Scientist: The target is a DUF5071 domain-containing protein from Bacillales: MDVRELIPEHKSDFERIEKLKNRDIESIRPIIPELMQWLQDSNWPIAFDVREILLPFNKDLLPHIRYVLNTSDGEWKYFLLTDFVSQLPKETIAELEHELIQITSNPSESDKYSEVDEAAQHILNSLYG

The starting nanobody, numbered sequentially, is: EVQLVESGGGLVQPGGSLRLSCTTSTSFFNFIQLGWYRQAPGKQRELVASILKSGATYYADSMKGRFTISRDNARNTVFLEMNNLTTEDTAVYYCNALELLGGGGSAAYWGQGTQVTVSS

Backbone model:
Amino acid sequence: MDVRELIPEHKSDFERIEKLKNRDIESIRPIIPELMQWLQDSNWPIAFDVREILLPFNKDLLPHIRYVLNTSDGEWKYFLLTDFVSQLPKETIAELEHELIQITSNPSESDKYSEVDEAAQHILNSLYG
Amino acid sequence: EVQLVESGGGLVQPGGSLRLSCTTSTSFFNFIQLGWYRQAPGKQRELVASILKSGATYYADSMKGRFTISRDNARNTVFLEMNNLTTEDTAVYYCNALELLGGGGSAAYWGQGTQVTVSS
């Protein structure tokens, strides 16, 4: 059985989404990086389902989230913060405090253009509020 | 109003050391982060070191083992100890602070910068 056959192949691939939802969570773990790619645009039809499949991995998501936050892809970072990171437990979000402070305090030009700095600020305020 | 004033920059030979200071006009307990950034000509501003309200410190990879950030709560001062300096460390160094405001906003504060030049 090849877990890589469960990676969605297009933005409306609900057939693979259904198969992923029926799999044991530990069998999905090796394809977390590939599933993260489907969070680039929250308007993609399967984006909600991919987030729901990924959220239970909790702190194991942190290296993958950090990878995205270190790219120059402002839209991916914006959707990741507003629609995915915001749904993690507060103790998990707190592990990203440094990255969130960096984005809020010293945003790149792409961060500002895509409002990533505003998304990071909102999350920081929720941690301290 | 919040003011950040850097001092301690200057000319130093390769292998030398400098200590930068940044004094804040208000208690740094108002800030969730204090940090040092630098900008060399033609480059983007980059993190050097930061210290969080919790006391946790962060360093850019190229500064690890050479630079140390610290703070003096009584004097509202944050320090950057720089050792084993090379010509690649030549830049303007900026003090930075981040404050979360009531009503869900934030404010980032920057000093005017202090020049560090490493040249033989």

Colleague: All the structures and binding outcomes here come from computer prediction, not measurement.

Scientist: The binder's Tyr58, in CDR2, rests against target His98, and its Leu100, in CDR3, against target Leu124, Asn125 and Tyr128. Would Tyr58Pro + Leu100Ser help or hurt the interaction?

Colleague: Hurt, badly, by prediction. The mutant has no reliable docked position. Proline removes an aromatic ring and constrains the backbone, while serine gives up a hydrophobic side chain. Either could be responsible.

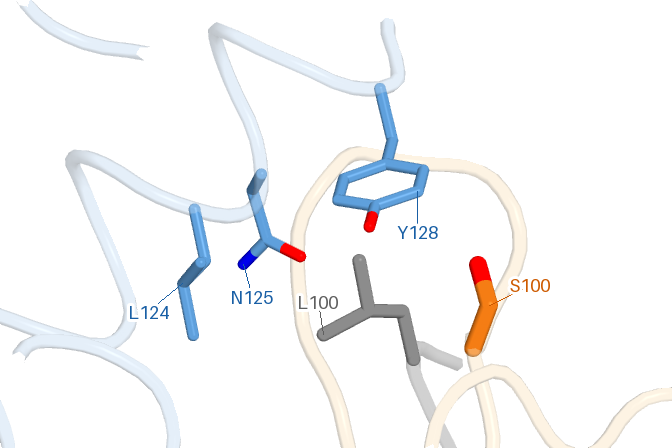
Leu100Ser, overlaid on the earlier pose near target Leu124, Asn125 and Tyr128, with the old side chain gray, the new one orange and target residues blue. Here and below, any dashes link polar atoms that lie close in one sampled model; the text goes by what most predictions agree on, which may be fewer bonds.

Scientist: The binder's Glu99, in CDR3, makes no lasting contact. Is Glu99Gln a stronger binder?

Colleague: No, it's predicted to bind about as well. Glutamine also stays off the target, so the charge probably matters little here. The starting design remains our template.

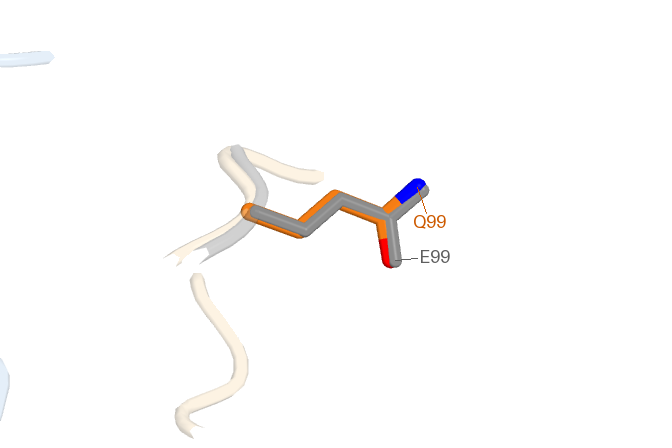
Glu99Gln, with no target residue close enough to show.

Scientist: Gly105, in the binder's CDR3, only grazes target Gln121 and Asn125. Should Gly105Asp be considered a gain-of-binding mutant?

Colleague: No, it's predicted to lose a great deal of binding, and its placement becomes uncertain. The loop may need glycine's flexibility or small size beside that helix, and a negative charge could add to the cost.

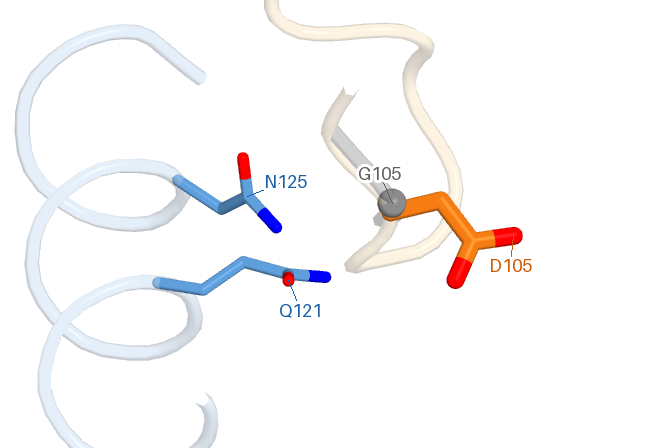
Gly105Asp beside target Gln121 and Asn125.

Scientist: In CDR2, Leu52 lies against target Glu97, and Tyr58 against target His98. Which way does binding move with Leu52Arg + Tyr58Thr?

Colleague: Steeply downward in the prediction, with no dependable pose. Arginine might seem a natural partner for glutamate, but the pair replaces two side chains that were making close contact. Their effects can't be separated.

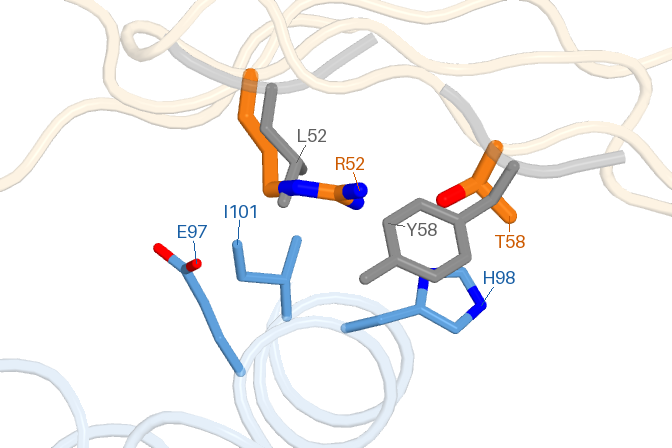
Leu52Arg + Tyr58Thr near target Glu97, His98 and Ile101.

Scientist: Would Leu100Asn alone help or hurt, at the contact with target Leu124, Asn125 and Tyr128?

Colleague: It's predicted to hurt severely, again leaving the docking unresolved. This isolates position 100. Asparagine is near leucine in size but polar, which suggests that the target's Leu124 and Tyr128 need a well-fitting hydrophobic partner.

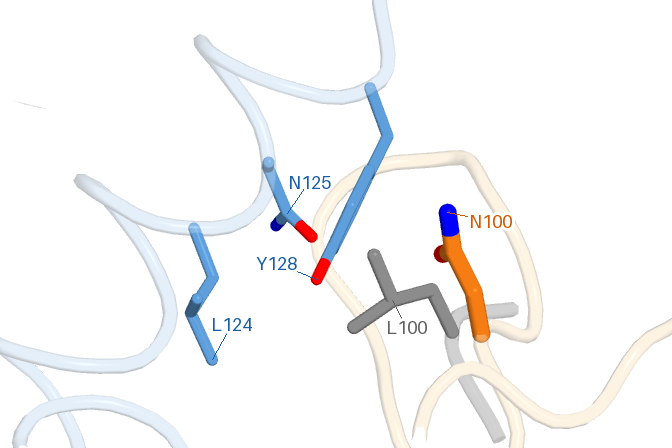
Leu100Asn beside target Leu124, Asn125 and Tyr128.

Scientist: Neither Phe29 nor Asn30, in CDR1, touches the target consistently. Is Phe29Ser + Asn30Val a stronger binder?

Colleague: Yes, stronger as modelled, and it becomes the template. Neither new residue makes steady contact, and the binder's Asn96 and Leu98 actually lose their hydrogen bond and packing, respectively, with target Ser105. The contacts don't explain the gain, though a change in loop shape might.

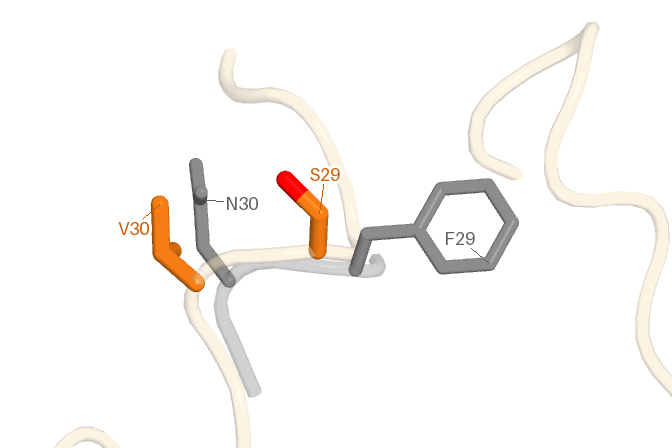
Phe29Ser + Asn30Val, with no target residue within drawing range.

Scientist: Gln33, also in CDR1, leans on target Ile101. Does Gln33Gly count as a gain of binding?

Colleague: Yes, a predicted gain, so the template takes it on. Glycine hardly reaches Ile101, but the binder's Ser50 picks up a hydrogen bond to target His98. Removing the side chain may let the target helix settle closer to CDR2.

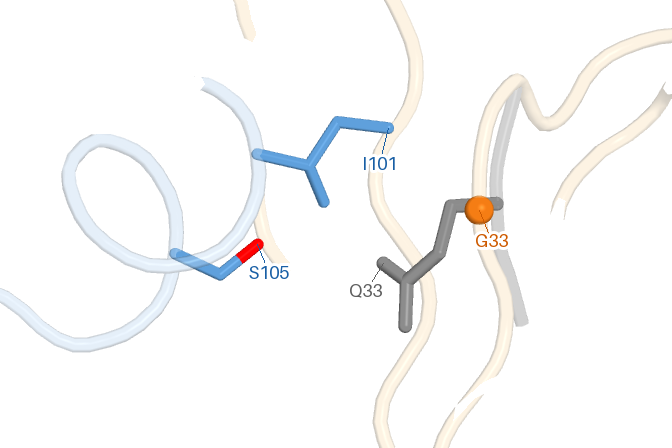
Gln33Gly near target Ile101 and Ser105.

Scientist: Ala56, in CDR2, has no regular contact, while Leu98, in CDR3, meets target Ile101 and Thr104. What is the direction of change for Ala56Ser + Leu98Phe?

Colleague: Upward: computed binding improves, and both swaps join the template. Ser56 hydrogen-bonds to target His98, including through backbone. Phe98 keeps leucine's contacts and extends to target Leu124, which the binder's Ile32 no longer touches. The binder's Leu52 also reaches His98, and its Trp110 reaches target Ser105. Both the added hydrogen bonds and the ring's broader hydrophobic surface could contribute.

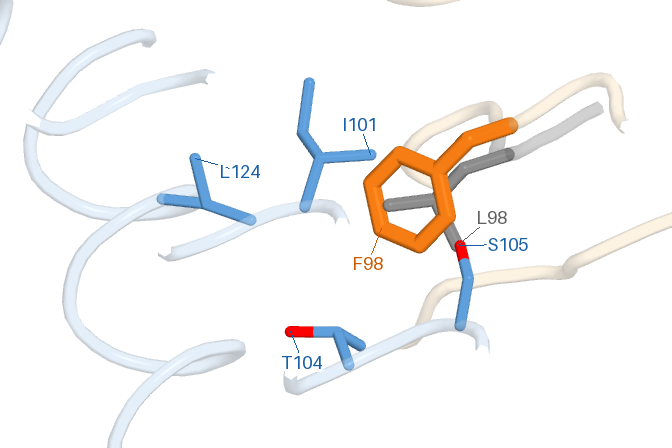
Leu98Phe among target Ile101, Thr104, Ser105 and Leu124.

Scientist: Ser50, in CDR2, hydrogen-bonds to target His98. Would Ser50Tyr help or hurt?

Colleague: Hurt, according to the prediction. Tyrosine finds target Ile101, but the bonds to His98 from both position 50 and Ser56 disappear. The ring probably crowds a spot suited to a small polar group.

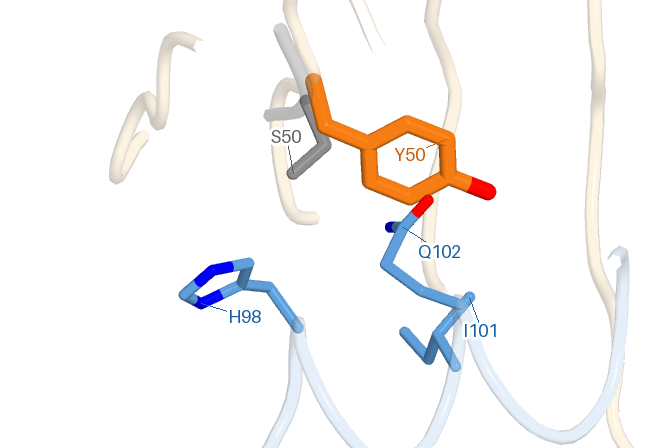
Ser50Tyr near target His98, Ile101 and Gln102.

Scientist: The binder's Ser106, in CDR3, sits against target Gln121 and makes side-chain and backbone hydrogen bonds with it. Does Ser106Tyr bind more strongly?

Colleague: No, it's expected to be weaker. Tyrosine touches Gln121 and target Thr104, but those hydrogen bonds are gone. The extra surface apparently can't make up for them.

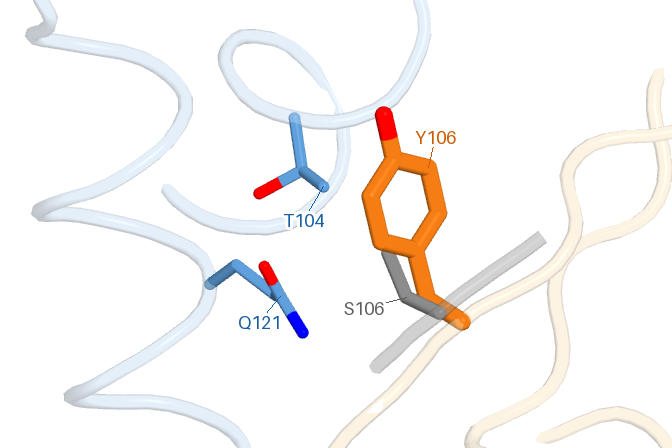
Ser106Tyr beside target Thr104 and Gln121.

Scientist: Leu52 now contacts target Glu97 and His98, and Leu100 still covers target Leu124, Asn125 and Tyr128. Is Leu52Phe + Leu100Ile a gain-of-binding mutant?

Colleague: No, the predicted loss is large, and no trustworthy pose emerges. Both swaps stay hydrophobic, so shape seems to matter at one or both sites. Phenylalanine is bulkier than leucine, and isoleucine branches closer to the backbone.

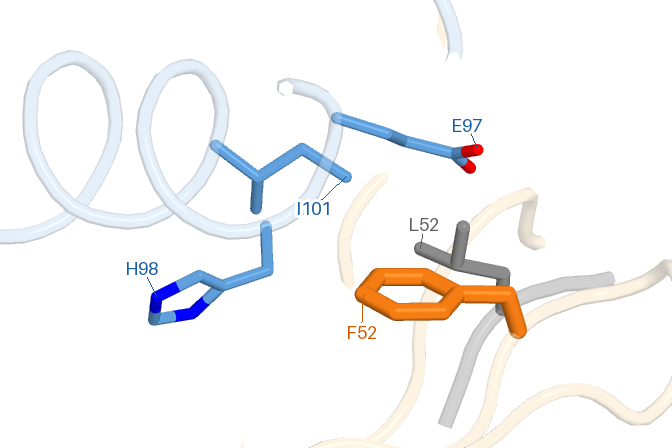
Leu52Phe near target Glu97, His98 and Ile101.

Scientist: Gly33 just brushes target Ile101, and Phe98 spans target Ile101, Thr104 and Leu124. Which way does Gly33Leu + Phe98Ala take binding?

Colleague: Far downward, as computed. Leu33 does contact Ile101, but Ala98 only skims Ile101 and target Ser105. The binder's Leu100 loses Leu124 and Asn125, and its Arg45 loses a backbone hydrogen bond to target Asn106. Bulk at 33 doesn't seem to replace the ring at 98, and may itself hold the target away.

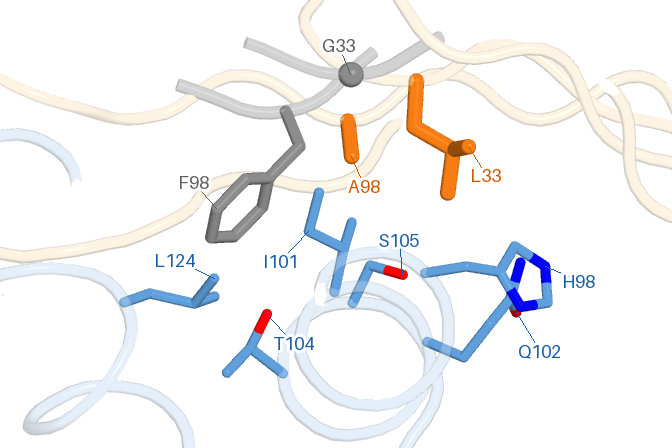
Phe98Ala + Gly33Leu among target His98, Ile101, Gln102, Thr104, Ser105 and Leu124.

Scientist: Phe98 and Leu100 both touch target Leu124, with Ile101 and Thr104 on one side and Asn125 and Tyr128 on the other. Would Phe98Met + Leu100Thr help or hurt?

Colleague: Hurt, by a wide predicted margin. Met98 keeps Ile101 and Thr104 and adds target Ser105, which the binder's Trp110 loses. Thr100 makes only glancing contact with Asn125 and Tyr128. Neither new residue covers Leu124, which may explain the drop.

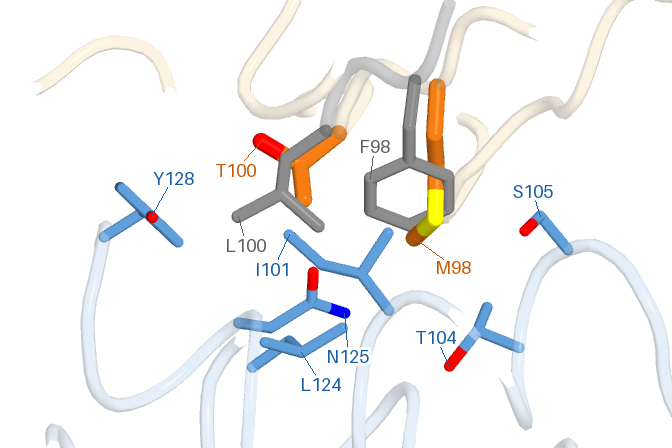
Phe98Met + Leu100Thr near target Ile101, Thr104, Ser105, Leu124, Asn125 and Tyr128.

Scientist: Ser56 hydrogen-bonds to target His98, and Gly105 lightly touches target Gln121 and Asn125. Is Ser56Asn + Gly105Ser a stronger binder?

Colleague: No, it's modelled as weaker. Asn56 has no steady contact, the new serine at 105 stays as marginal as glycine, and Trp110 slips off the target's Ser105. Losing the His98 bonds is a plausible cause, but so is restricting the CDR3 loop.

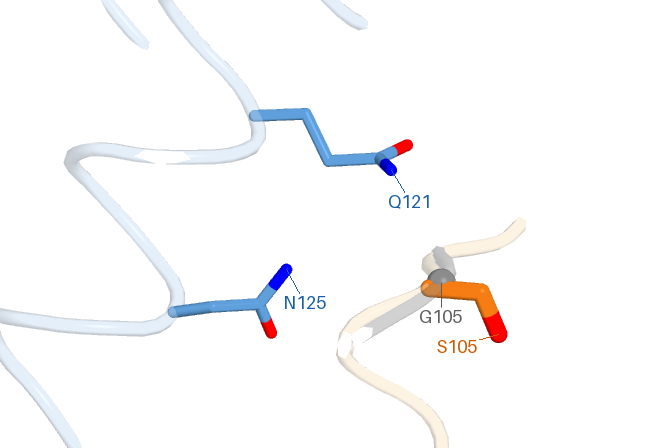
Gly105Ser beside target Gln121 and Asn125.

Scientist: Should Ser56Phe alone, at that same hydrogen-bonding site by target His98, be considered a gain?

Colleague: No, predicted binding falls sharply. Phenylalanine forms no lasting contact, so the His98 bonds go unreplaced. Phe98 gains target Ser105, but Trp110 loses it, and Arg45 loses its backbone bond to target Asn106. Alanine and asparagine also failed to engage here, which suggests that serine's short reach and hydroxyl both matter.

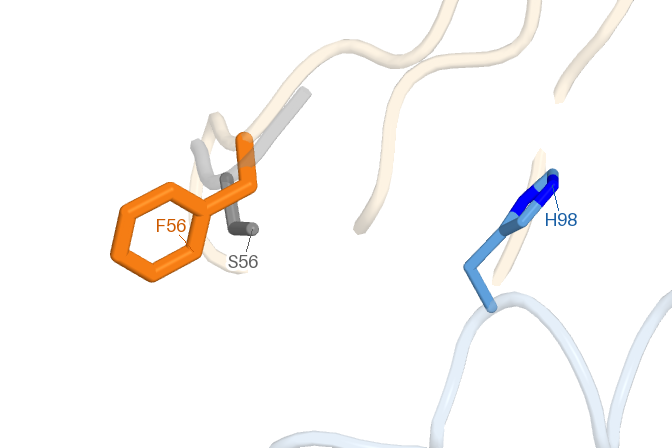
Ser56Phe near target His98.

Scientist: Ser50 hydrogen-bonds to target His98, and Leu52 rests on target Glu97 and His98. What direction does binding take with Ser50His + Leu52Tyr?

Colleague: Strongly downward in the prediction, and the binder shifts position. His50 scarcely meets target His98 and Gln102. Tyr52 contacts Glu97, His98 and Ile101 and hydrogen-bonds to His98. The binder's Ser54 and Ser56 bond to Glu97, and its Lys53 reaches target Tyr128. But framework Tyr37 and Arg45 both let go of target Asn106. The larger side chains may tilt the binder, gaining CDR2 contacts at the framework's expense.

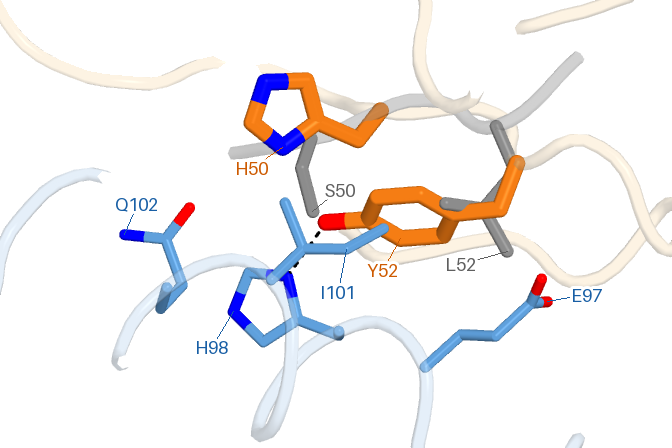
Leu52Tyr + Ser50His near target Glu97, His98, Ile101 and Gln102.

Scientist: Which design is best overall?

Colleague: The template carrying Phe29Ser + Asn30Val + Gln33Gly + Ala56Ser + Leu98Phe. It's predicted to bind far better than the start, with a confidently modelled interface.

Its sequence is: EVQLVESGGGLVQPGGSLRLSCTTSTSFSVFIGLGWYRQAPGKQRELVASILKSGSTYYADSMKGRFTISRDNARNTVFLEMNNLTTEDTAVYYCNAFELLGGGGSAAYWGQGTQVTVSS

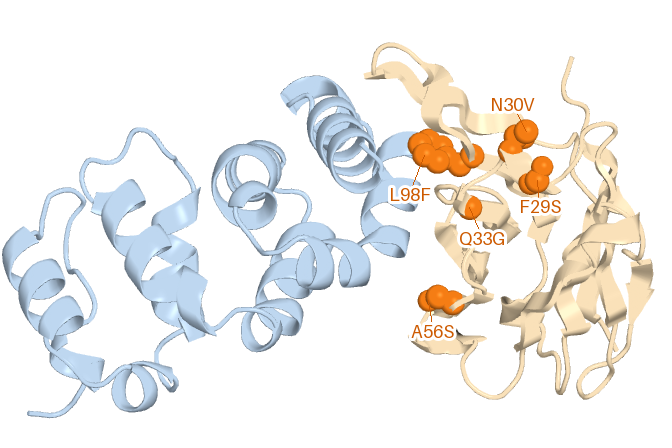
The final complex, with the target pale blue, the binder pale orange and side chains that differ from the start as orange spheres.

Scientist: So what does this target want from a binder?

Colleague: The predictions favor well-fitted hydrophobic side chains over the target's Ile101, Leu124 and Tyr128: leucine at binder position 100, phenylalanine at 98 and isoleucine at 32, with glycine leaving room at 33. Around target His98, they favor small hydrogen-bonding serines at 50 and 56, with Leu52 and Tyr58 alongside.

In CDR3, the binder's Gly104 and Ser106 hydrogen-bond to target Gln121, Gly104 also bonds to Asn125, and position 105 seems best left as glycine. The framework contributes too, with Tyr37, Arg45 and Trp110 around target Asn106, and Leu47 against target Gln102.

The predictions argue against polar residues at 100, aspartate at 105, and rings in place of the serines at 50, 56 and 106. Even hydrophobic replacements for the leucines at 52 and 100 fare poorly as a pair, and new contacts tend not to pay when they cost existing hydrogen bonds.